Interviewer: This site asks a small helical protein to satisfy two kinds of surface at once: greasy strand residues, and charged side chains and loop backbone that want polar partners. The target is a PaaI family thioesterase from Acuticoccus, and the binder is a 77-residue minibinder. Everything we discuss is computed, not measured: models generated the interfaces, and scoring them gave the predicted effects on binding.

Target sequence (possibly one domain of the protein): MLRFPSSLPDDVIDRLTGLEQLRGIASGEFPMPTMLETLGFRLVEATARTVVLVGAPGENALNPMGKIHGGWAASILDSAMGCAVHATLAPGERFATLELKVNLTRALLPGMEPLTATGTLVSRGRRTAVSEAKLVGADGKTYAAGSSTCMILPPEPAR

Starting binder sequence: SSLLDRILNMDPDDDELDKPKSKKDRKQLAKELEEKVKKSGMSKKDKTVARNIIKSIRENPKLGARLVRALVRFLFQ

Modelled complex:
Amino acid sequence: MLRFPSSLPDDVIDRLTGLEQLRGIASGEFPMPTMLETLGFRLVEATARTVVLVGAPGENALNPMGKIHGGWAASILDSAMGCAVHATLAPGERFATLELKVNLTRALLPGMEPLTATGTLVSRGRRTAVSEAKLVGADGKTYAAGSSTCMILPPEPAR
Amino acid sequence: SSLLDRILNMDPDDDELDKPKSKKDRKQLAKELEEKVKKSGMSKKDKTVARNIIKSIRENPKLGARLVRALVRFLFQ
Repeated sequence: MLRFPSSLPDDVIDRLTGLEQLRGIASGEFPMPTMLETLGFRLVEATARTVVLVGAPGENALNPMGKIHGGWAASILDSAMGCAVHATLAPGERFATLELKVNLTRALLPGMEPLTATGTLVSRGRRTAVSEAKLVGADGKTYAAGSSTCMILPPEPAR
Repeated sequence: SSLLDRILNMDPDDDELDKPKSKKDRKQLAKELEEKVKKSGMSKKDKTVARNIIKSIRENPKLGARLVRALVRFLFQ
């Protein structure tokens, strides 16, 4: 029994493409990463070109002024951008985020939920990938945008 | 089957998911979602989120079927 059931097993990582892994997470076949549950957002769709996360920030995501914390926006965008890279992985590949930048373009207020983060791949080479994401409200306006650089990690050798 | 059910079951790689929906289709999707929410027994907080989604479907002509189904899947998990 896994002590932390929200992580993907190594055999799933080694057998499935990153896109298949993400679709299993979105469908409920595989558990949602715990950070997403903690912050109140979910991966809901993945394709080769885009990934979509949706969130409703709760009372645990407020800044001292009662607005939605910018860190919540940064976290859902980081997840969308990471998932956009994750969708490109061959079986056994992993990745690590090297750089994350987020611009908060409009104030986020309680009652704006849900918010949609769409991640897209900008480019992928052998060892690195660049992705971007936008956070859009139900009104269709952009509330934040970001970019990320990730390192692609080759499959680990068999033991 | 309903228009909403068709969108929820489409192949994720089908480009029709990315095309805008007509005003008529958005009205129908909003109606179908309202009925599903009424039957769901969801909490008052979740109903507030649902009303925002329904408003977006009805009022935003750029909201394609992919985003509609992502929002509905989020709502009903």

Let's begin with binder N52, on helix 3. Its side chain hydrogen-bonds to the backbone of the target's G111 and E113. What does N52→L do?

Designer: It ranks far lower than the starting design, which stays the working design. The model no longer places L52 with any confidence. Leucine is similar in size but has no polar group to replace those hydrogen bonds, which probably explains the drop.

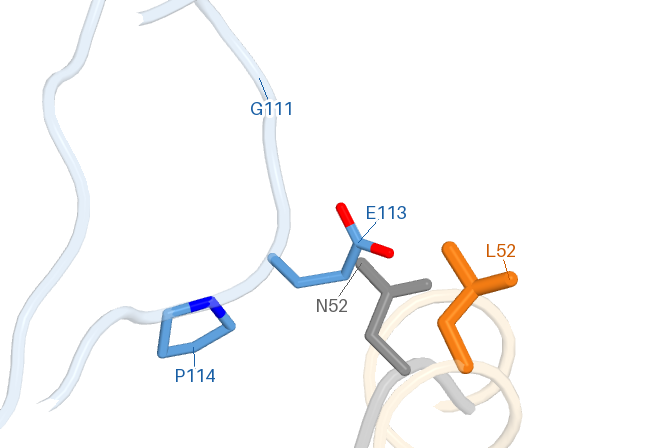
N52→L beside target residues G111, E113 and P114, with the old side chain in gray, the new one in orange and the target in blue. Each close-up shows one of several predicted models, with close polar atoms joined by dashes; the description keeps to bonds found in a majority of the models.

Interviewer: Next, a variant with two substitutions, K45→R on helix 3 and L67→I on helix 4. K45 has no lasting contact with the target, while L67 lies against the target's V52. How does the pair fare?

Designer: It comes out ahead in the prediction and becomes the working design. R45 now hydrogen-bonds to the backbone of the target's A56 and P57, while I67 keeps the V52 contact. The new polar contacts may account for the gain, but the variant doesn't separate the two substitutions.

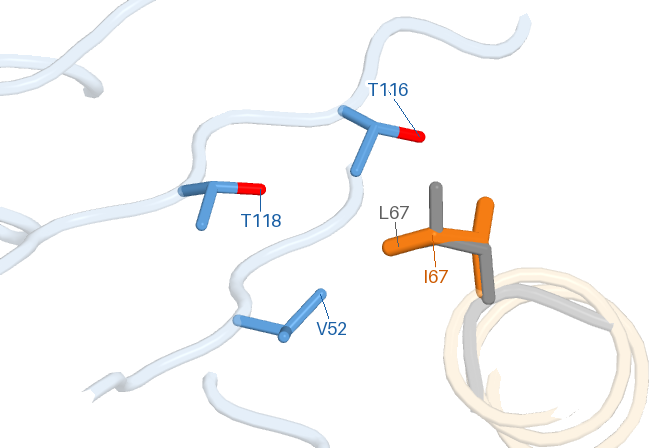
L67→I beside target residues V52, T116 and T118.

Interviewer: Now N60→H, in a loop, together with I67→L, which restores the earlier leucine. N60 only brushes the target's G140. Does histidine find more to hold?

Designer: It does, yet the variant is predicted to bind worse, so the working design stands. H60 sits against the target's D139 and hydrogen-bonds to its backbone, and L67 still touches V52. The contacts don't explain the loss, and either substitution could be behind it.

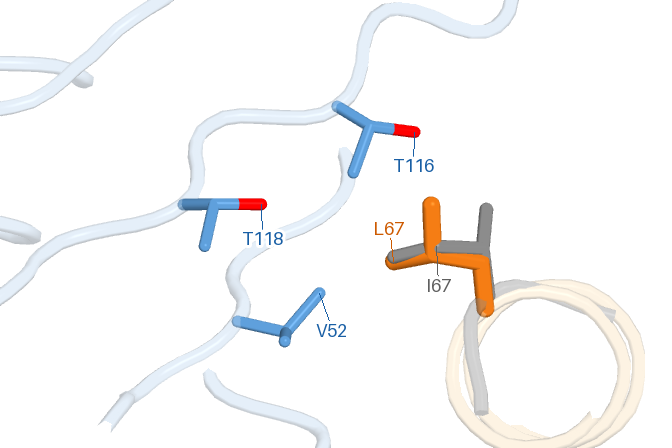
I67→L beside target residues V52, T116 and T118.

Interviewer: I7 is on helix 1 and doesn't reach the target. What happens with I7→L?

Designer: The calculation disfavors it, and I7 stays. L7 doesn't reach the target either. Elsewhere, the backbone of binder R73 gains a hydrogen bond to the target's R42, while binder S56 loses its contact with A138. That mixed picture doesn't account for the result.

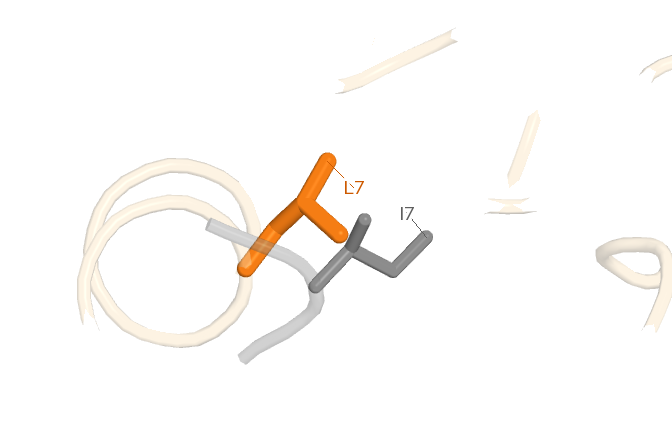
I7→L on helix 1, with no target residue close enough to be drawn.

Interviewer: Back to position 52, with N52→V joined by D18→L. D18 is a loop residue without a lasting target contact. What is the verdict?

Designer: This variant is expected to be a much weaker binder than the working design, which is kept. Neither new side chain is placed confidently. Valine, like leucine, can't make the asparagine's hydrogen bonds to G111 and E113, which is a likely reason, though D18→L may contribute.

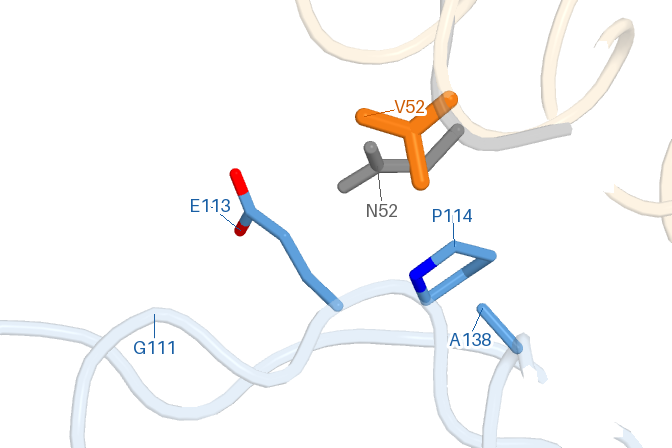
N52→V beside target residues G111, E113, P114 and A138.

Interviewer: Then R45→K with I67→V. The first keeps the positive charge, and the second trims a greasy side chain. Is that tolerated?

Designer: No, it falls far behind the working design in the prediction and is dropped. K45 loses the hydrogen bonds to the A56 and P57 backbone, V67 loses V52, and N52 loses its hydrogen bond to G111. Valine's smaller size may explain the lost V52 contact, but the two substitutions can't be weighed separately.

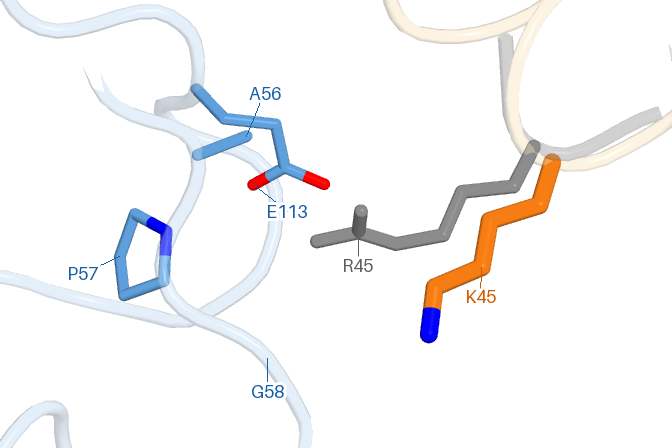
R45→K beside target residues A56, P57, G58 and E113.

Interviewer: What about replacing two arginines, with R45→L and R66→N? R66, on helix 4, forms a salt bridge with the target's E45 and lies against it.

Designer: The pair ranks far lower, and both arginines stay in the working design. Neither replacement has a trustworthy position in the model. Both substitutions remove a positive charge, and at 66 that charge faces the acidic E45, so losing it probably hurts. How much each contributes is unknown.

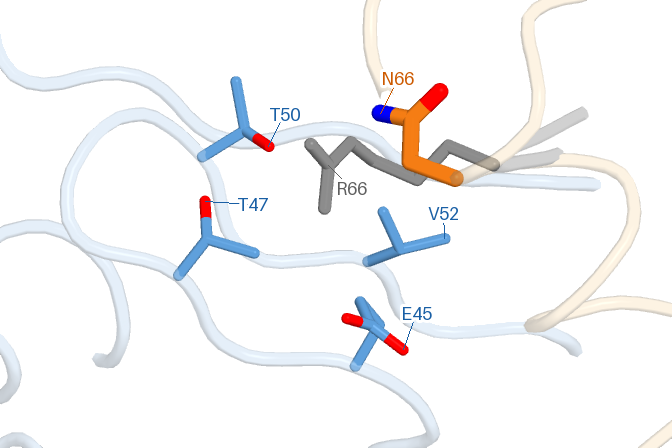
R66→N beside target residues E45, T47, T50 and V52.

Interviewer: P12→H comes with R45→I. P12 is a loop residue resting against the target's R23. Where does this land?

Designer: Far behind the working design, which is unchanged. H12 still rests against R23, but I45 has no lasting contact where R45 had hydrogen bonds to A56 and P57. Binder V49 gains a contact with E113, evidently not enough to compensate. Isoleucine's nonpolar side chain can't hydrogen-bond, so position 45 is the likelier culprit, though this isn't isolated.

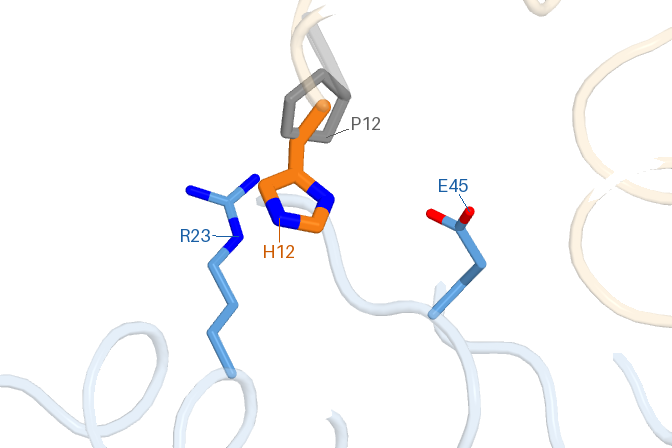
P12→H beside target residues R23 and E45.

Interviewer: The next variant has L33→V on helix 2 and V49→I on helix 3. L33 doesn't reach the target, while V49 sits against P114. Does the swap matter?

Designer: It is favored by the calculation and becomes the working design. I49 keeps P114 and adds the target's E113, while V33 touches nothing on the target. Isoleucine's slightly larger side chain may explain the wider contact, but L33→V could also play a part.

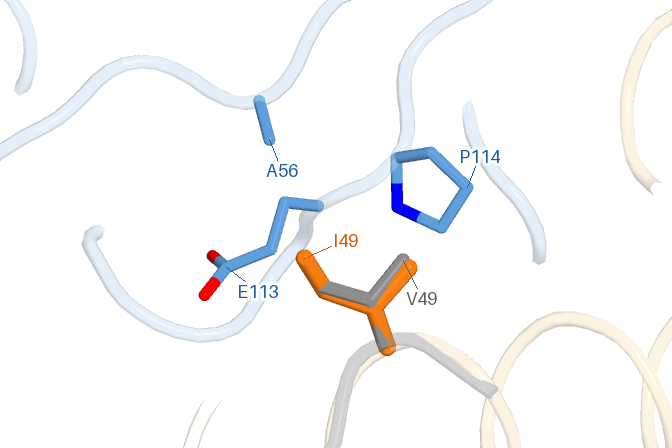
V49→I beside target residues A56, E113 and P114.

Interviewer: D13 is a loop residue in a salt bridge with the target's R23. What does D13→Y do?

Designer: It is predicted to bind worse than the working design, so D13 is kept. Y13 gives up the salt bridge and rests against T47 instead. Tyrosine carries no negative charge to pair with R23, the probable reason for the loss.

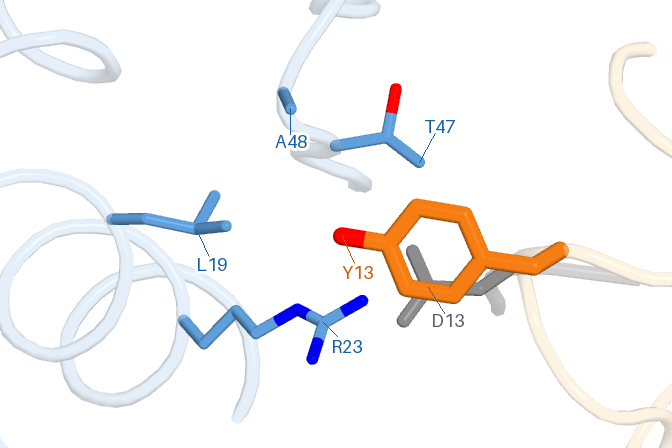
D13→Y beside target residues L19, R23, T47 and A48.

Interviewer: R66→T, on its own this time. Can a small polar side chain stand in?

Designer: It ranks far lower, and the working design keeps R66. T66 only grazes the target's E45 and V52, and the salt bridge is gone. Threonine is shorter and uncharged, so it probably can't answer E45.

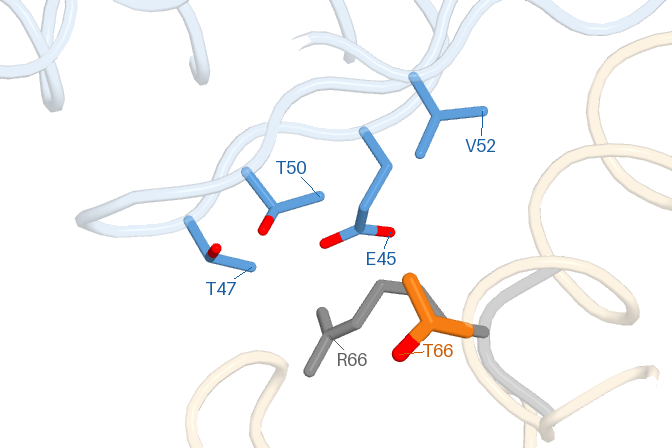
R66→T beside target residues E45, T47, T50 and V52.

Interviewer: I53, on helix 3, lies against P114. I53→L keeps the size and the greasiness. Is it neutral?

Designer: Not in the prediction, where it comes out behind, and I53 remains. L53 loses its lasting contact with P114, and R45 touching A56 doesn't make up for it. Since size and polarity barely change, the difference in side-chain shape is the likeliest reason.

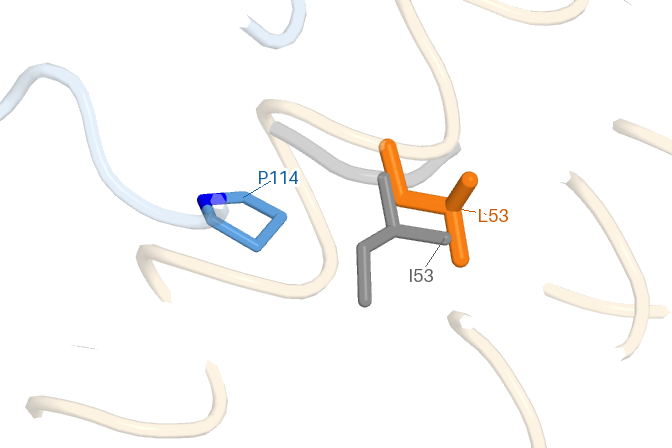
I53→L beside target residue P114.

Interviewer: Now P12→I together with R66→H. What becomes of the contacts with R23 and E45?

Designer: Both fade, and the variant is expected to be a far weaker binder; the working design holds. I12 just skims R23, A46 and T47, and H66 only skims E45, without the salt bridge. Histidine is smaller than arginine and often uncharged, which may explain that loss, but the share due to P12→I is unclear.

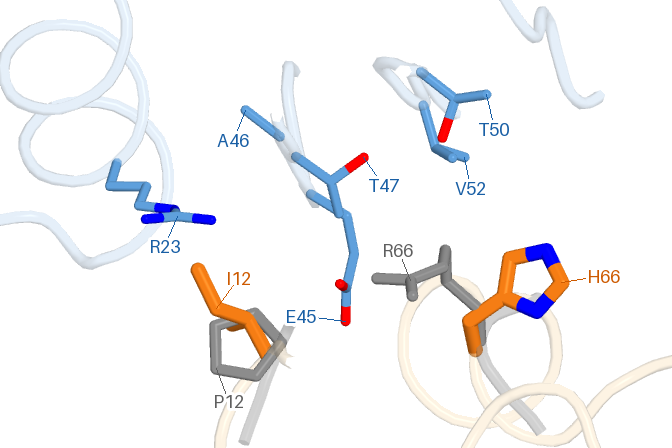
P12→I and R66→H beside target residues R23, E45, A46, T47, T50 and V52.

Interviewer: I49→G is paired with F74→L. F74, on helix 4, nestles among the target's R42, V54, G55 and A56. How does this one do?

Designer: It is strongly disfavored by the calculation, and the working design is unchanged. Neither G49 nor L74 is placed reliably. Glycine has no side chain to reach E113 or P114, and leucine lacks phenylalanine's aromatic ring. Either loss could matter, and the variant can't say which dominates.

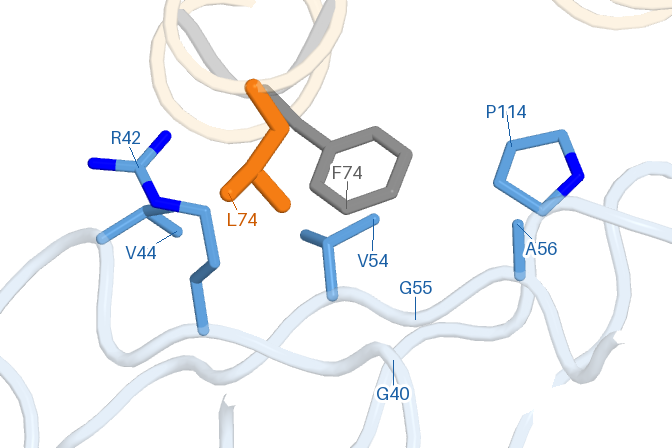
F74→L, laid onto the earlier design's pose, beside target residues G40, R42, V44, V54, G55, A56 and P114.

Interviewer: D13→E, with R45→K. Both keep their charge. Does that preserve the ranking?

Designer: It comes out level with the working design, which is retained. E13 keeps the salt bridge with R23, touches T47 and hydrogen-bonds to the backbone of A48. K45 loses the hydrogen bonds to A56 and P57. The gains at 13 may offset the loss at 45, but that is only an inference.

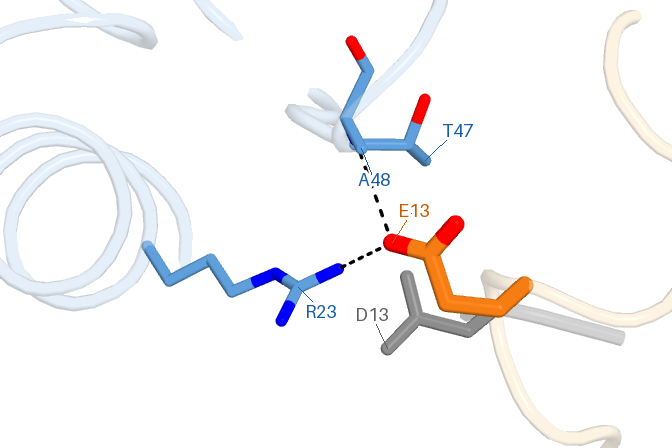
D13→E beside target residues R23, T47 and A48.

Interviewer: G64 lies in a loop, away from the target. What does G64→P change?

Designer: It ranks higher and becomes the working design. P64 doesn't touch the target either, so the contacts don't explain the gain. The substitution stands alone, though, so the predicted improvement belongs to it.

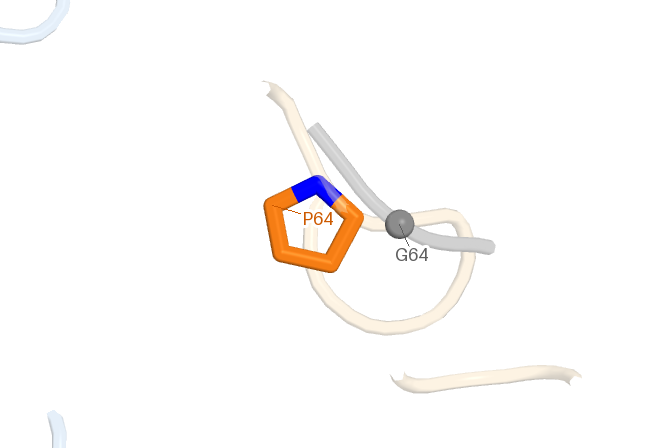
G64→P in its loop, with no target residue close enough to be drawn.

Interviewer: L71 is on helix 4, against the target's V54 and P114. What happens with L71→Q, a polar side chain in a greasy spot?

Designer: The prediction shows essentially no change, so L71 stays in the working design. Q71 keeps P114 and gains a hydrogen bond to T116 but loses V54, and F74 loses its contact with P114. The polar gain may roughly balance the greasy losses.

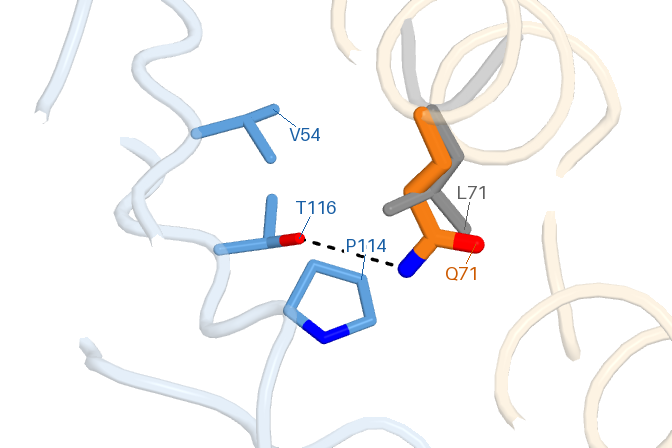
L71→Q beside target residues V54, P114 and T116.

Interviewer: And N52→D with F74→L? Aspartate is close to asparagine in size but carries a negative charge.

Designer: The pair is predicted to bind far worse, and the working design stands. Neither side chain is placed confidently. The added charge near E113, also negative, could be unfavorable, and the aromatic ring is lost as well. Which matters more can't be told.

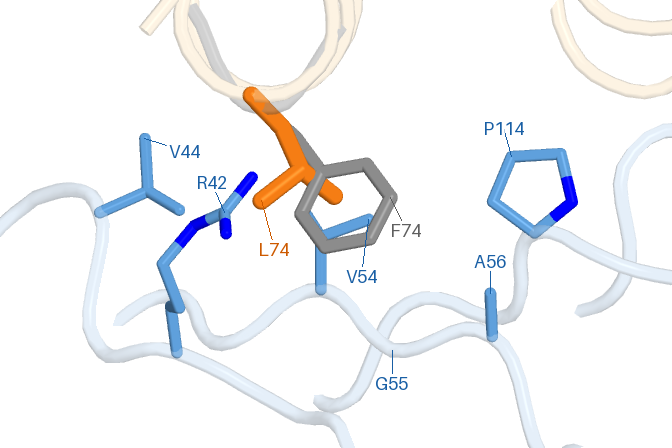
F74→L, laid onto the earlier design's pose, beside target residues R42, V44, V54, G55, A56 and P114.

Interviewer: Which design is the overall best, then?

Designer: The one carrying K45→R, L67→I, L33→V, V49→I and G64→P. It ranks far higher than the start in the prediction. In its model, R45 also forms a salt bridge with the target's E113.

Final binder sequence: SSLLDRILNMDPDDDELDKPKSKKDRKQLAKEVEEKVKKSGMSKRDKTIARNIIKSIRENPKLPARIVRALVRFLFQ

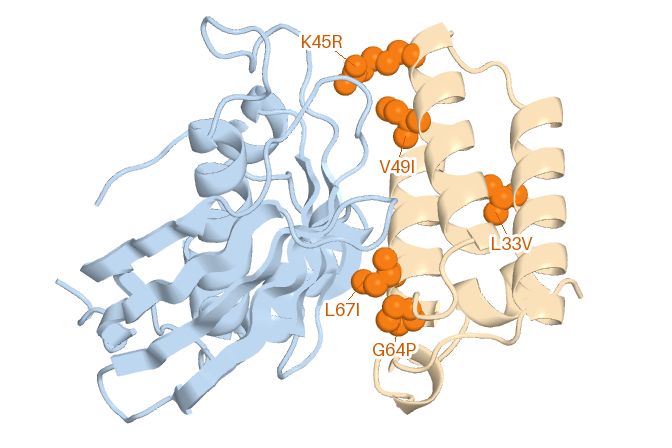
The whole final complex, with the target in pale blue, the binder in pale orange and the side chains that differ from the start as orange spheres.

Interviewer: So what does this target want from a binder?

Designer: The predictions favor polar and charged side chains at the edges, each matched to its partner. Position 66 needs arginine's reach and positive charge for E45; threonine alone costs a great deal. Position 52 wants asparagine for the G111 and E113 backbone, and leucine alone is just as costly. Position 13 wants a negative charge facing R23: tyrosine loses ground, while glutamate keeps the salt bridge and holds level alongside R45→K. Arginine looks useful at 45, but lysine's cost is uncertain, because its two variants disagree and each carries a second substitution.

Between those polar points, greasy side chains should meet V52, V54 and P114. Isoleucine is preferred over leucine at 53, and isoleucine at 49 and 67 appears in favored pairs. Position 71 tolerates glutamine. Phenylalanine at 74 looks valuable, though its replacement was only tried in company, as were the changes at P12.

What to avoid is swapping a paired polar side chain for a greasy one, or shrinking a residue that spans a gap. It also pays to look beyond the interface: I7→L and G64→P both shift the ranking without touching the target, so contacts alone don't tell the whole story.